The binder covered a largely helical surface of a chordate acyl carrier protein, where a hydrophobic strip of leucine, valine and methionine lay among acidic side chains.

Target sequence: LPLQVSGTFLQFVRHSSGEPLSLDSIKERVLYVLKLYDKIDPEKLTVNSHFMKDLGLDSLDQVEIIMAMEDEFGFEIPDHEAEKLMCPQEIVDYVADRHDVYE

Starting minibinder, 81 residues: PSPMELLRAELERRLSPHDARLVYRLFVTAAGDLGQAREELSPGEAEQALREKIELLREKIPGIPISEEFLNQFIAIVRAQ

Every structure and outcome described here was computed, and none was confirmed by experiment.

At the start, the binder's second helix laid L22, L26 and T29 along the target's L60, V63 and M67, while its H18, R21, R25 and D33 made polar contacts nearby. The third helix contributed L50 and K53. Each variant mutated the working design, meaning the best binder so far, and was compared with it.

Binding-wise, the variant with R to S at position 25 was predicted to be severely impaired. The arginine had packed against the target's M67 and D79, formed salt bridges with E70 and D79, and hydrogen-bonded to the backbone of I77. Serine, short and neutral, probably could not replace that network, and no reliable bound arrangement emerged.

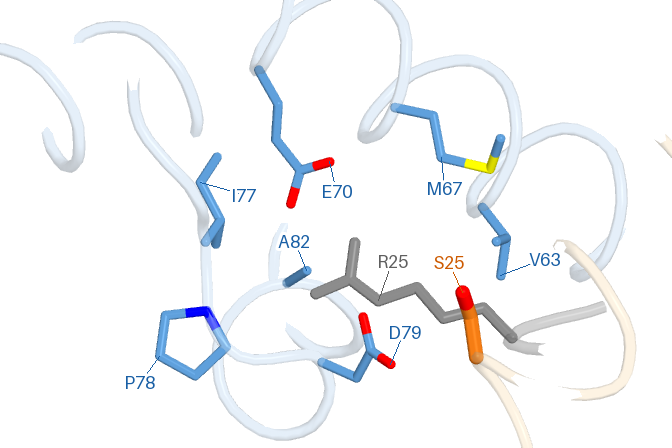
R to S at position 25, with the old side chain gray, the new one orange, and target residues including M67, E70, I77 and D79 blue. These views use one predicted model apiece and draw its polar contacts as dashes; the text goes by what most predictions agree on, which may be fewer bonds.

When introduced together, L to A at position 22 and L to F at position 50 greatly impaired modelled binding. Alanine kept the leucine's contact with target M67 but no longer reached E64, while binder F50 lacked its predecessor's steady contact with target L60. The binder shifted, its K60 gaining a salt bridge to target E64 as its K53 lost links to target Y37 and D61. Either mutation could have been responsible.

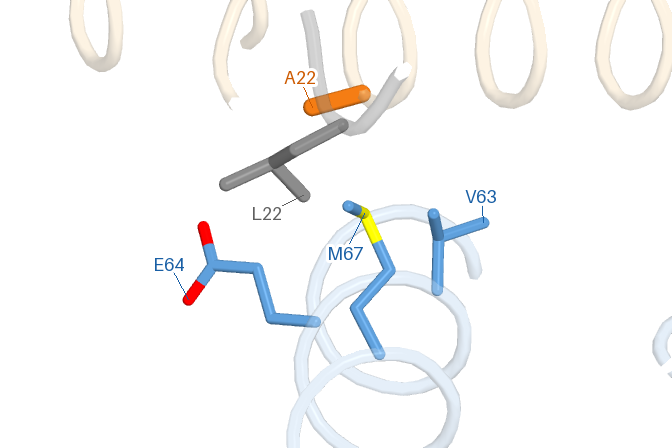
L to A at position 22, beside target V63, E64 and M67.

L to V at position 22 was expected to leave the binder far less able to bind. Leucine had rested against target E64 and M67, whereas the valine variant could not be placed with confidence. Valine is shorter and less favorable in helices, suggesting that hydrophobicity alone was insufficient here.

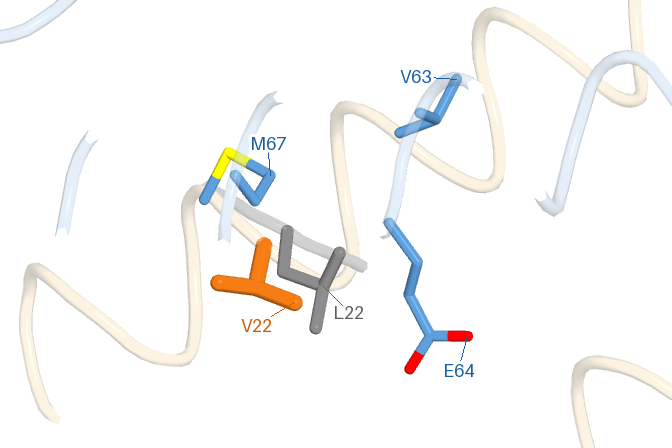
L to V at position 22, laid onto the earlier pose beside target V63, E64 and M67.

The variant with T to Y at position 29 and A to W at position 30 showed reduced binding in the prediction. Threonine had fitted against target S59, L60 and V63. In a shifted pose, tyrosine hydrogen-bonded to target Q62 and lay against V63, A82 and E83. Tryptophan found no stable partner where alanine had grazed target L60. The added bulk may have displaced the helix, which also lost the hydrogen bond from its H18 to target D71.

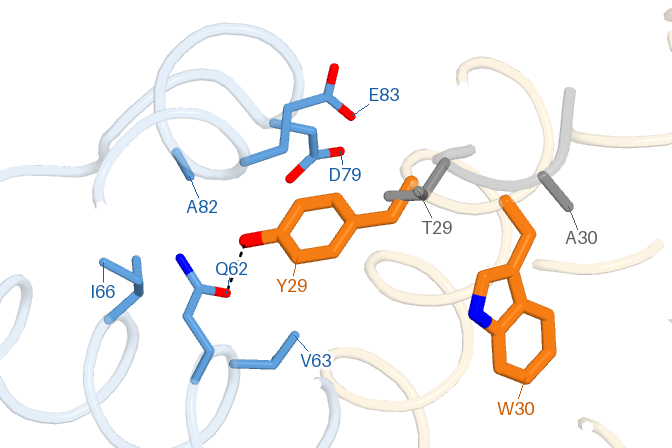
T to Y at position 29 and A to W at position 30, with the old binder laid onto the new pose near target Q62, V63, A82 and E83.

Introducing L to A at position 11 and I to V at position 66 raised predicted binding. Neither site, in the first helix and a loop respectively, held a steady target contact before or after. Binder H18 stopped packing against target D71, which did not explain the gain. Both mutations entered the working design.

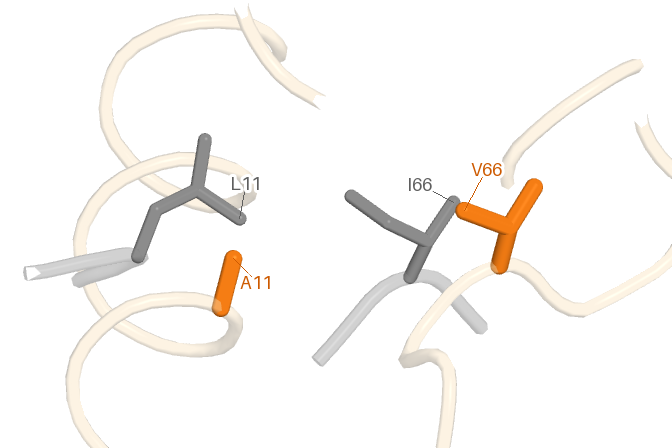
L to A at position 11 and I to V at position 66, with no target residue close enough to draw.

Under R to N at position 25, computed binding was much worse. No dependable pose remained in place of the one linking arginine to target E70, D79 and I77. Asparagine can donate hydrogen bonds, but like serine it lacks the reach and positive charge that this acidic patch appeared to need.

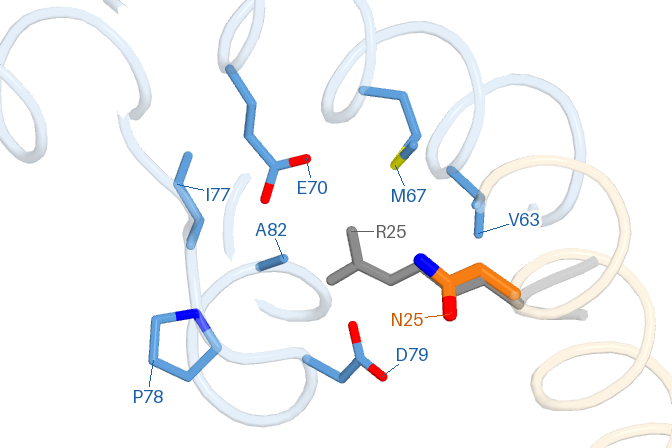
R to N at position 25, near target M67, E70, I77 and D79.

In predicted binding, the variant with L to M at position 22 and K to Y at position 53 was heavily impaired. Its placement on the target became uncertain. Lysine had formed salt bridges with target D61 and E64 and a hydrogen bond with Y37, so losing its charge was a plausible cause. However, methionine also replaced the leucine against target M67, and the effects could not be separated.

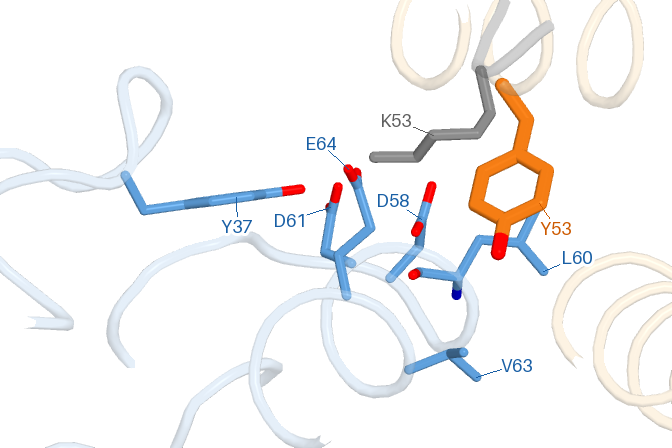
K to Y at position 53, laid onto the earlier pose near target Y37, L60, D61 and E64.

When made in the working design, T to H at position 29 and K to R at position 53 sharply weakened modelled binding. Histidine kept target S59 and reached Q62 and E83, but gave up L60 and V63. Arginine stayed against target L60 and paired with D58, abandoning Y37, D61 and E64. Binder L50 also left target L60, so thinner coverage of the hydrophobic strip may have contributed.

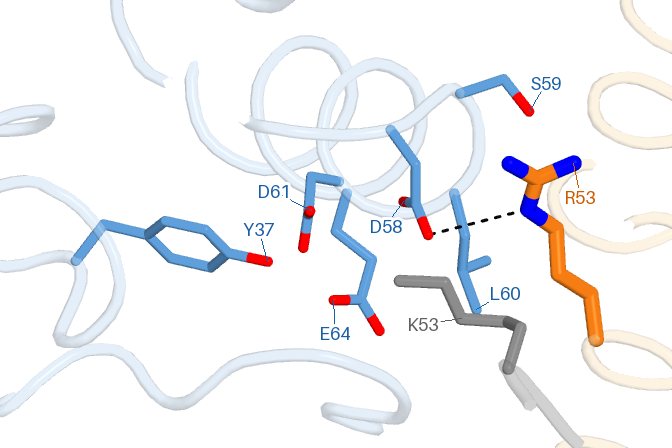
K to R at position 53, among target Y37, D58, L60, D61 and E64.

R to S at position 25 with R to Q at position 38 was predicted to leave the binder much less able to bind. Again, no convincing pose emerged. Binder R38, further along the second helix, had made no lasting target contact. Serine at position 25 had already been damaging alone, so losing the salt bridges to target E70 and D79 probably sufficed.

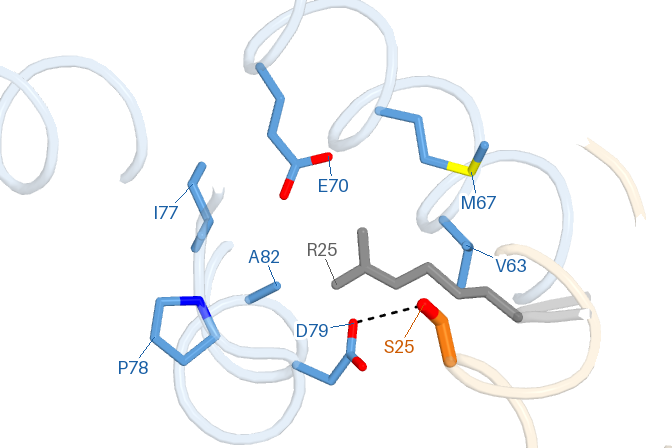
R to S at position 25, with target M67, E70, I77 and D79.

The variant with A to M at position 9 and F to Q at position 70 showed greatly reduced computed binding. These sites, in the first and fourth helices, engaged the target steadily in neither design, so the contacts offered no explanation. A disturbance of the binder's own fold was one possibility.

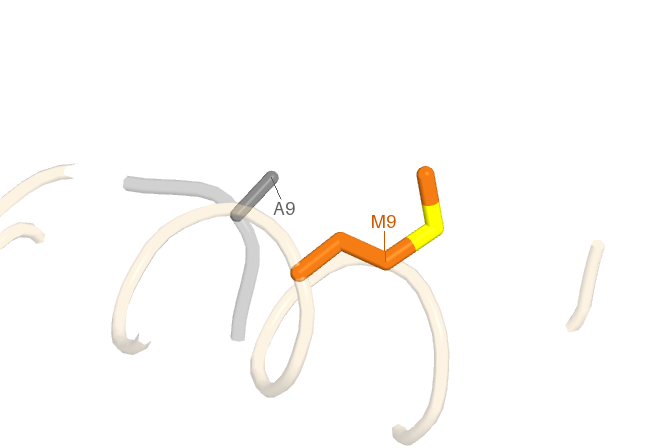
A to M at position 9, with no target residue within drawing distance.

Introducing D to Q at position 33 and K to R at position 53 lowered predicted binding steeply. Glutamine preserved the hydrogen bond to target S59. Arginine kept the salt bridges to target D61 and E64 and added one to D58, but lost the hydrogen bond to Y37. The pose shifted, and binder L50 again parted from target L60. Extra charge pairing apparently did not compensate, although arginine was never tested alone.

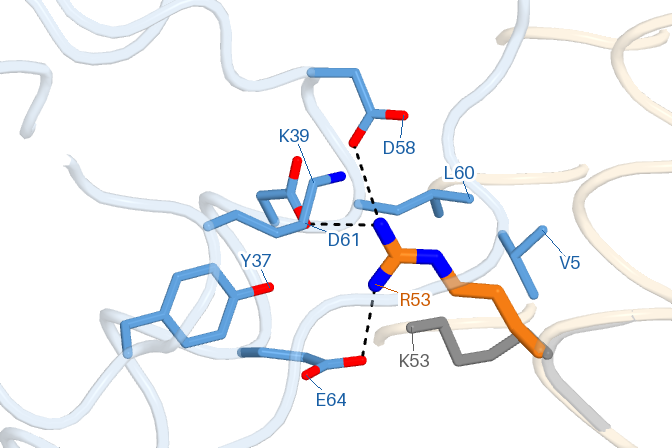
K to R at position 53, with the old binder laid onto the new pose near target K39, D58, L60, D61 and E64.

Under H to E at position 18 and K to M at position 53, modelled binding was far worse. The complex had no trustworthy arrangement. Glutamate put a negative charge where histidine had hydrogen-bonded to target D71, and methionine removed the positive charge serving target D61 and E64. Both changes plausibly suited this acidic surface poorly.

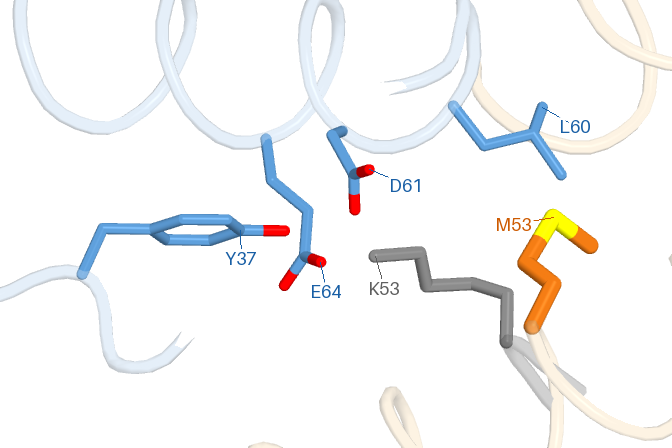
K to M at position 53, laid onto the earlier pose beside target Y37, L60, D61 and E64.

Binding-wise, the variant with L to F at position 22 was predicted to be improved. Phenylalanine retained the contacts with target E64 and M67 and extended to V63, suggesting that the ring filled the hydrophobic surface more completely. Binder R25 gained packing against target D79. At target E64, binder K60 gained a salt bridge while binder K53 lost its packing. The mutation was carried forward.

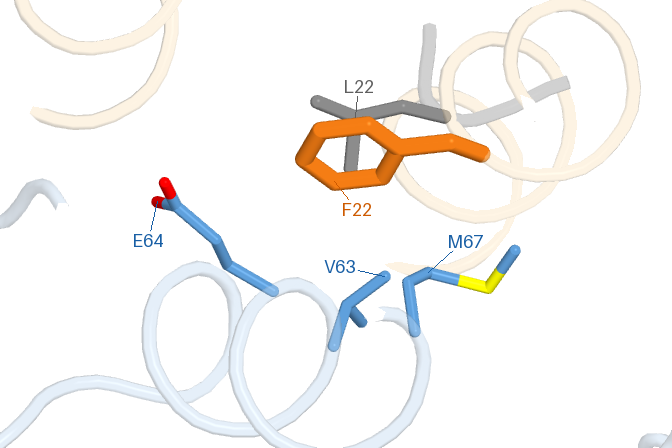
L to F at position 22, against target V63, E64 and M67.

When introduced into this binder, Q to R at position 73 had essentially no effect on expected binding. Neither side chain at this fourth-helix site made a persistent target contact, so the added charge probably lay too far away to help. The mutation was not kept.

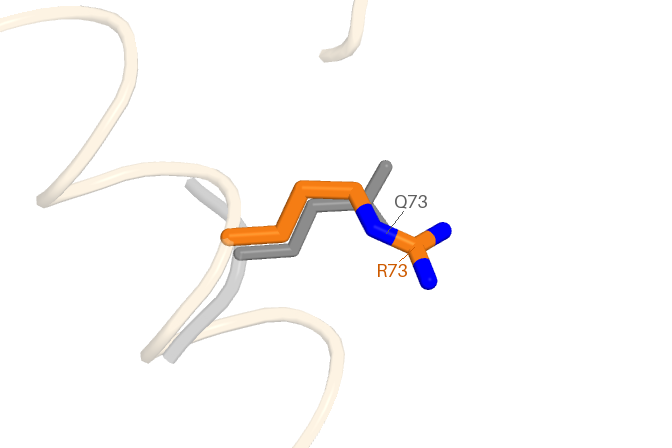
Q to R at position 73, with no target residue near enough to show.

Y to W at position 24 with P to R at position 62 was predicted to leave the binder better able to bind. Tryptophan, on the second helix, just brushed target D79, where tyrosine had made no steady contact. Loop position 62 had no stable partner either way. The binder shifted: its L57 replaced its L50 against target L60, its K60 took over from its K53 in hydrogen-bonding to target Y37, and its K53 paired with target D58. Binder R25 lost its packing against target D79. This reseating may have produced the gain, though neither mutation could be credited alone. Both joined the working design.

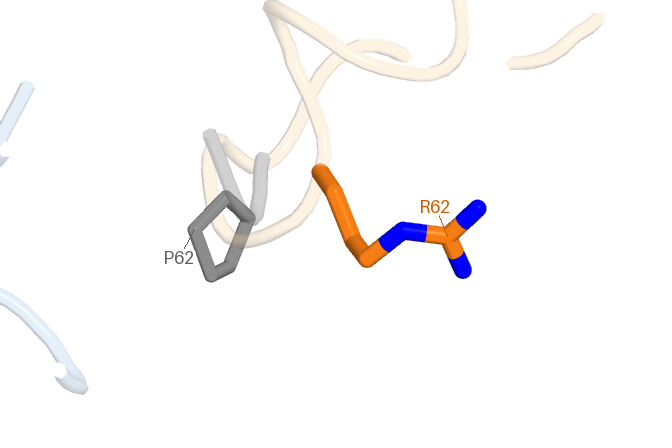
P to R at position 62, with the old binder laid onto the new pose and no target residue close enough to draw.

The variant with H to N at position 18 and F to Y at position 22 showed roughly unchanged binding in the prediction. Tyrosine covered target V63, E64 and M67 as phenylalanine had. Asparagine only skimmed target M67 and lost the hydrogen bond to D71, while binder L56 gained contact with target L60. That hydrogen bond seemed dispensable, unless the other changes offset its loss. Neither mutation was retained.

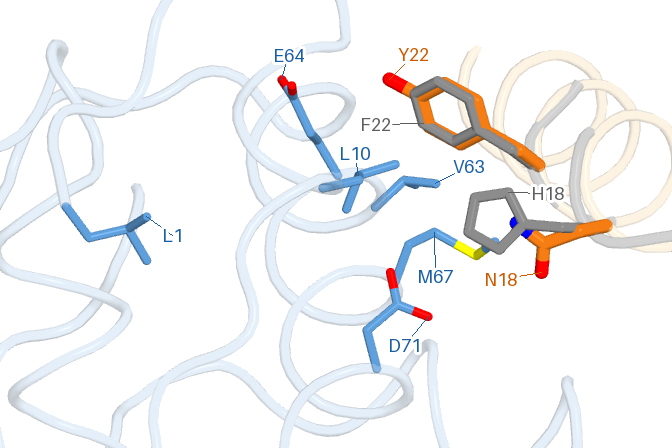
H to N at position 18 and F to Y at position 22, near target V63, E64, M67 and D71.

The best design overall carried A11, F22, W24, R62 and V66. It was predicted to bind far better than the starting binder, with a confidently modelled interface.

Final sequence: PSPMELLRAEAERRLSPHDARFVWRLFVTAAGDLGQAREELSPGEAEQALREKIELLREKIRGIPVSEEFLNQFIAIVRAQ

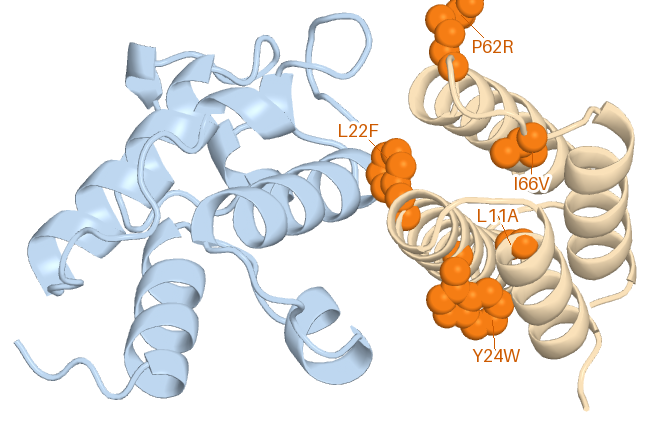
The final complex, with the target pale blue, the binder pale orange, and side chains that differ from the start as orange spheres.

Taken together, the predictions favored a binder that covered the target's L60, V63 and M67 with hydrophobic side chains and met the surrounding acids with well-placed positive charges. The clearest preferences were arginine at binder position 25, spanning target E70, D79 and the I77 backbone, and a large hydrophobic side chain at position 22, where phenylalanine surpassed leucine and tyrosine appeared tolerated. Binder L26 and a compact T29 completed the second helix's packing, and binder D33 hydrogen-bonded to target S59.

On the binder's third helix, K53 paired with target D58, L57 lay against target L60, and K60 engaged target Y37, D61 and E64. Binder R21 bridged to target E70 and E76, and binder R8 to target D79, though of these residues only K53 was ever mutated. The predictions argued against short neutral residues at position 25 and smaller ones at position 22. Less certainly, because the mutations came in pairs, they also disfavored bulky rings at positions 29 and 30, replacing K53, and changing A9 and F70 outside the interface.